The target was a tetratricopeptide repeat protein from Actinomycetes, or possibly one domain of it, with the sequence: MTLAVRMLEGREPYDIYTWAQELFEGREYIEAGQVLEYLLEHHGSEPGLGEARELLARSYFHSAQLMRAVDTAHEILQGDPGNSYALLILVRSLQRAGRTDEALAAERLAAAYGVDVSRPGGSAAETG

The starting binder was a nanobody, numbered here sequentially along its chain: QVQLVESGGGLVQPGGSLRLSCVDSRSGVNVLLSNWYRQAPGKERELVAALFETGIAIYADSVKGRFTISRDNAKNTVYLQMRDLKPEDTAVYYCNLLDSDGDGGDPWGQGTQVTVSS

The two are predicted to dock like this:
Amino acid sequence: MTLAVRMLEGREPYDIYTWAQELFEGREYIEAGQVLEYLLEHHGSEPGLGEARELLARSYFHSAQLMRAVDTAHEILQGDPGNSYALLILVRSLQRAGRTDEALAAERLAAAYGVDVSRPGGSAAETG
Amino acid sequence: QVQLVESGGGLVQPGGSLRLSCVDSRSGVNVLLSNWYRQAPGKERELVAALFETGIAIYADSVKGRFTISRDNAKNTVYLQMRDLKPEDTAVYYCNLLDSDGDGGDPWGQGTQVTVSS
Repeated sequence: MTLAVRMLEGREPYDIYTWAQELFEGREYIEAGQVLEYLLEHHGSEPGLGEARELLARSYFHSAQLMRAVDTAHEILQGDPGNSYALLILVRSLQRAGRTDEALAAERLAAAYGVDVSRPGGSAAETG
Repeated sequence: QVQLVESGGGLVQPGGSLRLSCVDSRSGVNVLLSNWYRQAPGKERELVAALFETGIAIYADSVKGRFTISRDNAKNTVYLQMRDLKPEDTAVYYCNLLDSDGDGGDPWGQGTQVTVSS
């Protein structure tokens, strides 16, 4: 049990989430992920933790834990099948991991929900 | 030429079950994503279920826990097992596939009607 985990014992889920947000905003992505992992491990069956799972996926993505980001995005989609953040992270994580066929499938799923996963600038480039 | 044939629809009472099939006449293609959509009269077509080649399935909230998507690669067939059917499940059901050779012009079948009424 790390020192950071010991500091989380007994805290309310909202306070734990707020700490993870502060770490994320400070670009401490690995640490944010560790705090969010603790939150979901000890409180993950409680309702209202969708934002925590989204932040975890983003923390994994930004710390280059790409397959963990993929796994987390899949879990979000199984509970919230049109979640635009999860679809974006799924596509981008698969692309960065070199999983081209899986990324194409994720892009098609995103398109089915009307979610634009192209780069900033709004262009959706589909090859015909 | 690609052709999808949906079957297994019919009239069923509330609480009943049906298994829809979607037979893909193509051979040798690698299917990356399999989908079931439905369209009720006067409504837009909606995604009901999606299946990645990895086996991960995604379901619309309205069918979660009641419907199961699966694929038998040996038969080139995608299934939608529907349980605990409700009147709001009444629609024409369509399958749709993405393969490694495909693009934005996914093949569509003609659909199969599911009607749930007493």

All structures and effects were computed rather than measured, each effect resting on how a structure prediction model rated the interface.

The first design carried L98P in the binder's CDR3, where Leu98 had rested against Leu104, Ala105 and Arg108 on a target helix. The substitution was predicted to be strongly deleterious, and the binder could no longer be placed reliably. Proline has less reach than leucine and constrains the backbone, either of which could have disrupted this contact.

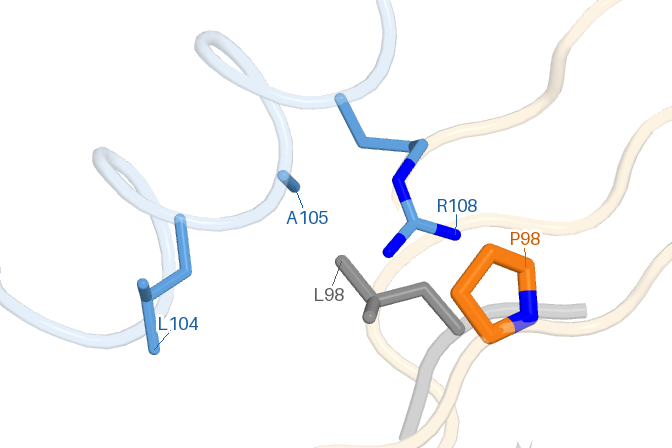
L98P laid onto the incumbent's pose, with the old side chain in gray, the new one in orange, and target Leu104, Ala105 and Arg108 in blue. The close-ups each come from a single predicted structure, whose polar contacts are dashed; the discussion ignores those that don't recur across predictions.

The second design combined L33Y in CDR1 with F52E in CDR2. Leu33 had touched target Ala105, Arg108 and Leu109, while Phe52 had covered target His74, Ala105, Ala106 and Leu109. The pair was predicted to be very harmful and gave no dependable complex. A bulkier ring or a negative charge may have suited this largely nonpolar patch poorly, but their effects could not be separated.

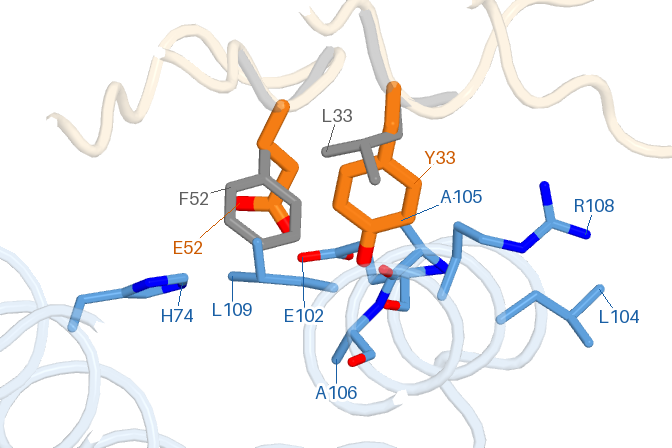
L33Y and F52E superimposed on the incumbent's pose, near target His74, Ala105, Ala106, Arg108 and Leu109.

Next came Y59N with L98K. Tyr59 in CDR2 had only grazed target Pro81, whereas Leu98 had lain against target Leu104, Ala105 and Arg108. Together the substitutions were predicted to be highly deleterious, leaving the binding mode uncertain. Lysine would have brought a positive charge beside the target's arginine, a plausible cause, although the loss of the tyrosine may also have mattered.

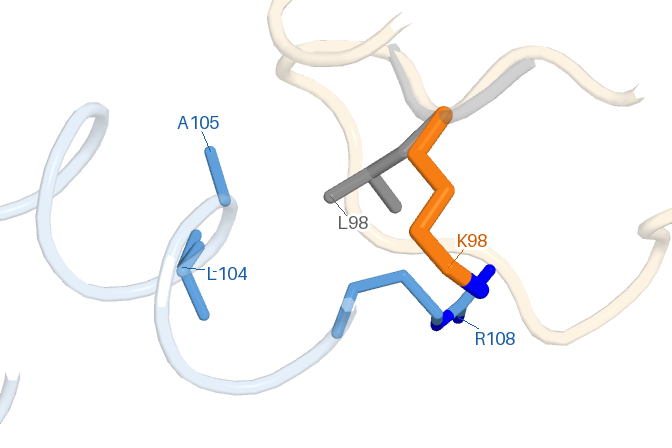
L98K overlaid on the incumbent's pose, with target Leu104, Ala105 and Arg108.

In the fourth design, I56V shortened a CDR2 side chain that had contacted target His74. This was predicted to be strongly harmful, and no clear binding orientation emerged. Packing against the histidine may have loosened in this background, but the contacts offered little explanation for so large an effect from one carbon.

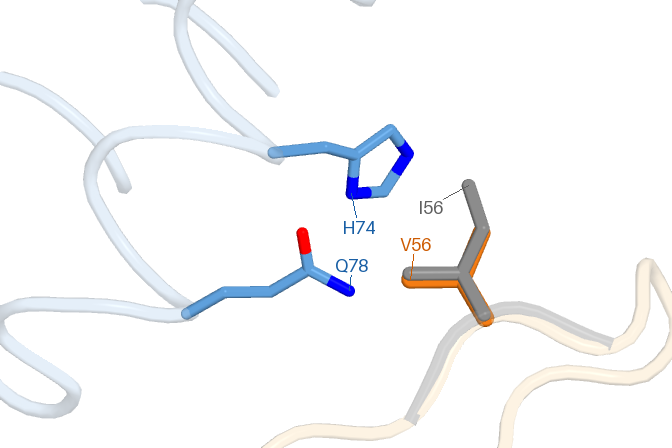
I56V placed on the incumbent's pose, beside target His74 and Gln78.

D103R reversed the charge of a CDR3 residue that had made no consistent contact with the target. The reversal was predicted to be severely deleterious, with no trustworthy placement of the binder. No lost contact accounted for this, though repulsion from the nearby target Arg108 or an altered loop shape was conceivable.

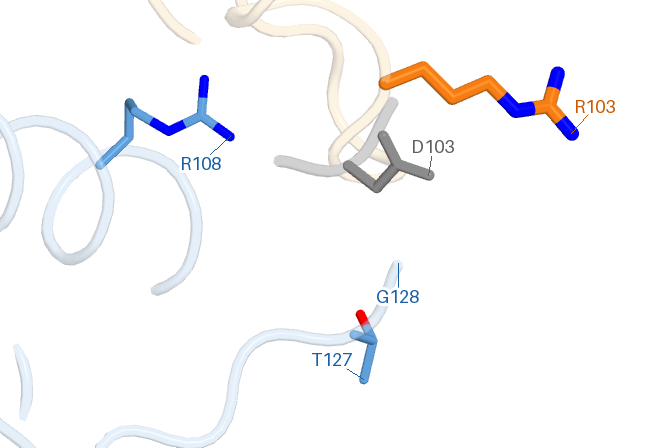
D103R laid onto the incumbent's pose, with target Arg108, Thr127 and Gly128.

The sixth design joined L33I to D106T. Leu33 had sat against target Ala105, Arg108 and Leu109, and Asp106 in CDR3 had formed a salt bridge with that same arginine. The combination was predicted to be very harmful, and its interface could not be modelled with confidence. Isoleucine branches closer to the backbone than leucine and threonine cannot form a salt bridge, so shape, charge or both may have been responsible.

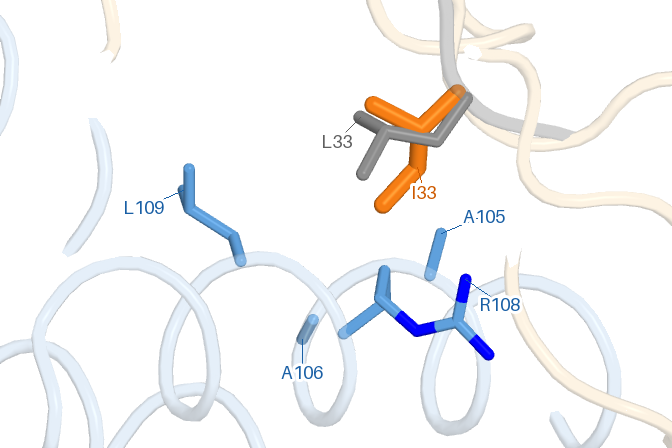
L33I superimposed on the incumbent's pose, facing target Ala105, Ala106, Arg108 and Leu109.

Two CDR2 substitutions followed, I56L and Y59K, at residues that had respectively contacted target His74 and brushed target Pro81. They were predicted to be strongly deleterious, so the starting sequence remained the incumbent. Without a reliable complex, it was unclear whether the reshaped hydrophobic side chain or the added charge mattered more.

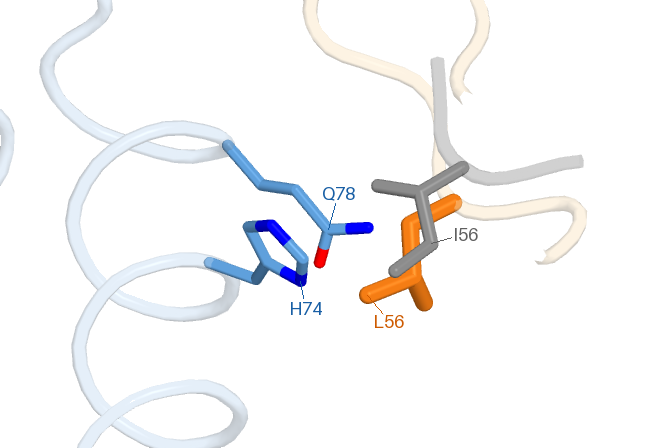
I56L beside target His74 and Gln78.

The eighth design introduced E53S in CDR2, where Glu53 had had no lasting contact with the target. This substitution was predicted to be beneficial, and the design became the incumbent. Ser53 made no lasting contact either, but its neighbour Thr54 now packed against target Glu102. Removing a negative charge near the target's acidic Asp101 and Glu102 may have let the loop settle closer.

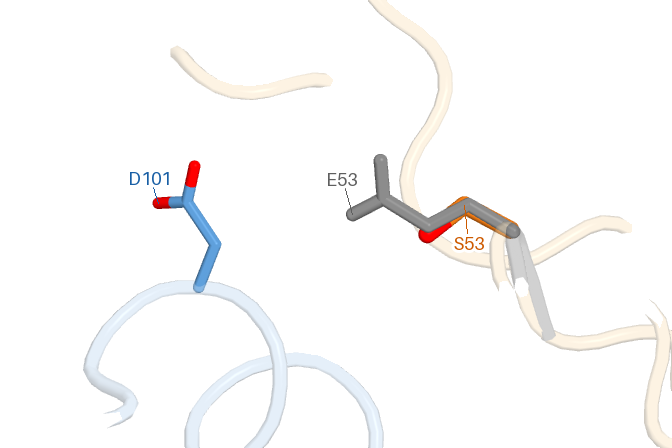
E53S shown with target Asp101.

With Ser53 retained, L33G removed the CDR1 side chain that lay against target Arg108 and Leu109 in the incumbent. Its removal was predicted to be highly harmful, and the binder lost its well-defined position. Glycine offers no side chain for packing and makes the backbone more flexible. Because the substitution was made alone, it suggested that Leu33 itself was important to the interface.

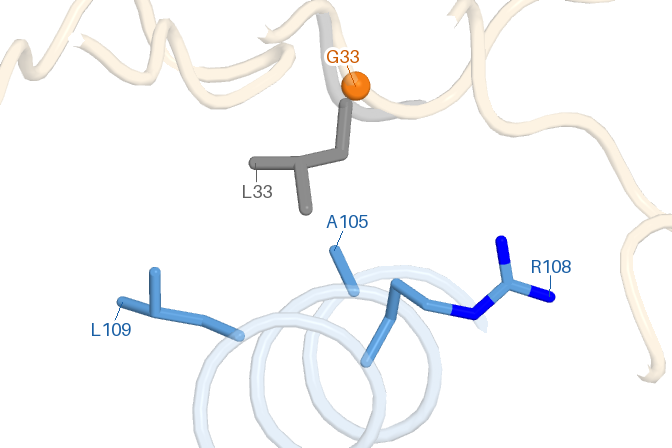
L33G overlaid on the incumbent's pose, with target Ala105, Arg108 and Leu109.

The tenth design paired I58M with L97Y. Ile58 in CDR2 had nestled against target Leu77, Gln78 and Pro81, where a helix gives way to a loop, and Leu97 in CDR3 had only skimmed target Arg108. The pair was predicted to be severely deleterious and yielded no credible binding geometry. Flexible methionine may have fitted the helix end less well, or tyrosine may have crowded CDR3, but neither was tested alone.

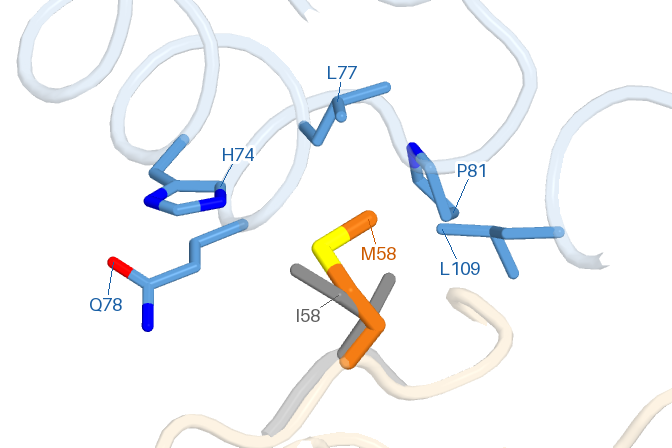
I58M placed on the incumbent's pose, among target residues including Leu77, Gln78 and Pro81.

F52R replaced the CDR2 ring that covered target Ala105, Ala106 and Leu109 in the incumbent. Arginine here was predicted to be very harmful, and the model found no convincing arrangement of the two chains. As with the earlier glutamate, a charged group would probably have had to shed water against a nonpolar surface that offered little in return.

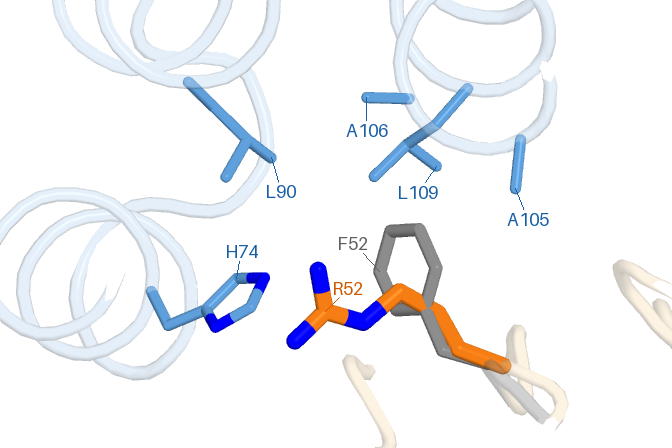
F52R laid onto the incumbent's pose, with target His74, Leu90, Ala105, Ala106 and Leu109.

The twelfth design revisited I56V, this time with G105D in CDR3. Ile56 had contacted target His74, while Gly105 had had no regular partner on the target. The two substitutions were predicted to be helpful, and both passed into the new incumbent. Val56 kept the contact with the histidine, and Asp105 gained no regular partner, so the contacts did not explain the improvement. Since I56V alone had been predicted to be strongly harmful in the starting design, its effect appeared to depend on context, whether Ser53, Asp105 or both.

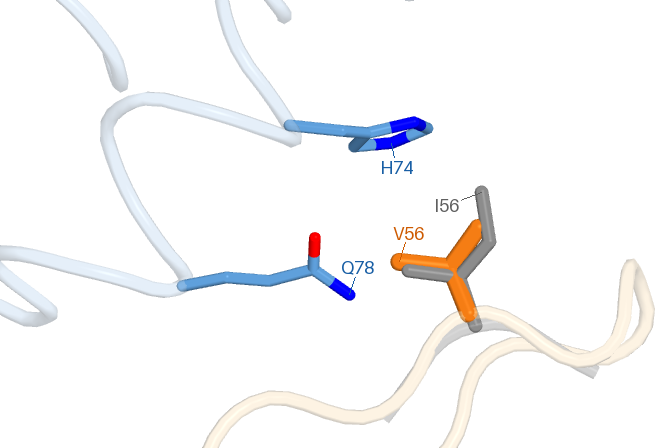
I56V next to target His74 and Gln78.

On this background, S100L enlarged a CDR3 residue that had made only marginal contact with target Asp101. The change was predicted to be strongly deleterious, and the complex became uncertain. A small polar side chain may have been easier to accommodate beside the target's carboxylate than a bulky hydrophobic one.

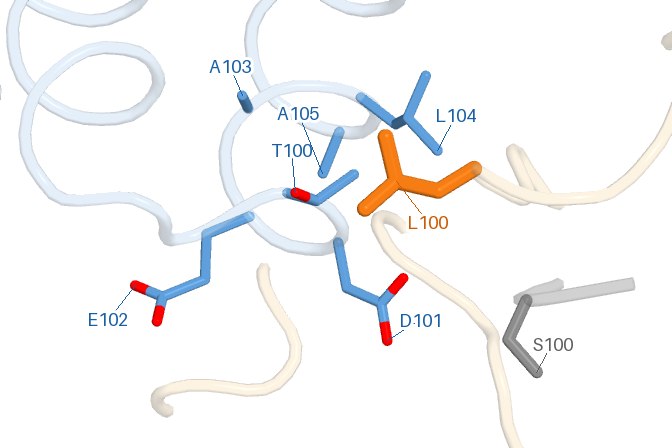
S100L superimposed on the incumbent's pose, along the target stretch from Thr100 to Ala105.

The fourteenth design combined L33I with D103P. Leu33 had contacted target Ala105, Arg108 and Leu109, and Asp103 in this incumbent had lightly touched that arginine. These substitutions were predicted to be highly harmful, with no dependable interface to inspect. Both designs containing Ile33 had now fared badly, consistent with a preference for leucine's shape. Each had also lost a CDR3 aspartate, however, and proline could have distorted that loop.

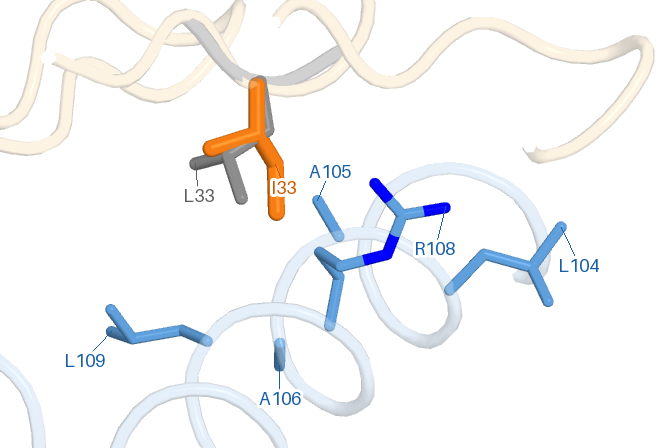
L33I overlaid on the incumbent's pose, near target Leu104, Ala105, Ala106, Arg108 and Leu109.

The fifteenth design carried N30K and L98F. Asn30 in CDR1 had just reached target Asp101, and Leu98 had rested on target Ala105 and Arg108. The pair was predicted to be beneficial and was kept. Lys30 formed a salt bridge with target Asp101, while Phe98 held the leucine's contacts and extended to target Leu104. Complementary charge and a broader hydrophobic surface could each have contributed, but neither substitution was isolated.

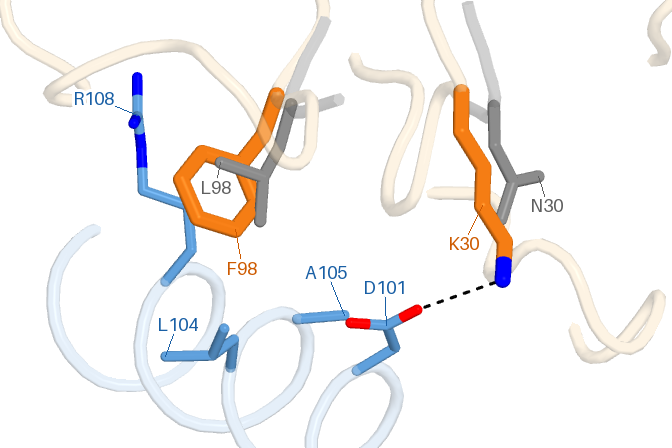
N30K and L98F with target Asp101, Leu104, Ala105 and Arg108.

That design was the best overall. It carried N30K, E53S, I56V, L98F and G105D, which together were predicted to be strongly beneficial relative to the start and gave a confidently modelled interface. Its sequence was: QVQLVESGGGLVQPGGSLRLSCVDSRSGVKVLLSNWYRQAPGKERELVAALFSTGVAIYADSVKGRFTISRDNAKNTVYLQMRDLKPEDTAVYYCNLFDSDGDGDDPWGQGTQVTVSS

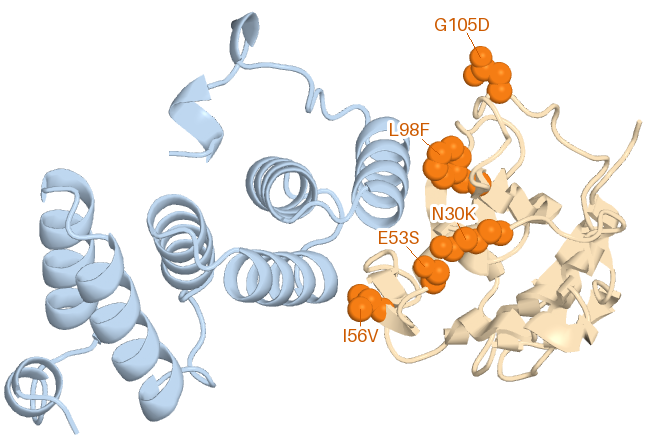
The whole final complex, with the target in pale blue, the binder in pale orange, and the side chains that differ from the start as orange spheres.

Overall, the predictions favored a binder that covered the target's helical face at Leu104, Ala105, Ala106, Arg108 and Leu109 with hydrophobic side chains, here Leu33, Phe52 and Phe98, with framework Leu47 against target Tyr113. At a second patch, binder Val56 met target His74, and Ile58 met target Leu77, Gln78 and Pro81. Polar contacts completed the final model: binder Lys30 paired with target Asp101, Asn96 hydrogen-bonded to target Arg108, and Ala57 and Lys64 made hydrogen bonds with target Gln78. Near the target's acidic Asp101 and Glu102, where binder Leu32 and Thr54 packed, a small neutral serine was preferred to glutamate at position 53.

The predictions disfavored charge at binder position 52, loss of the side chain at 33, proline at 98, leucine at 100 and arginine at 103. Lysine at 98, isoleucine or tyrosine at 33, and changes to Ile58, Tyr59, Leu97 or Asp106 also warranted caution, though these were tested only in pairs. What the models favored against this target was a closely fitted, uncharged hydrophobic centre, bordered by residues compatible with the target's own charges.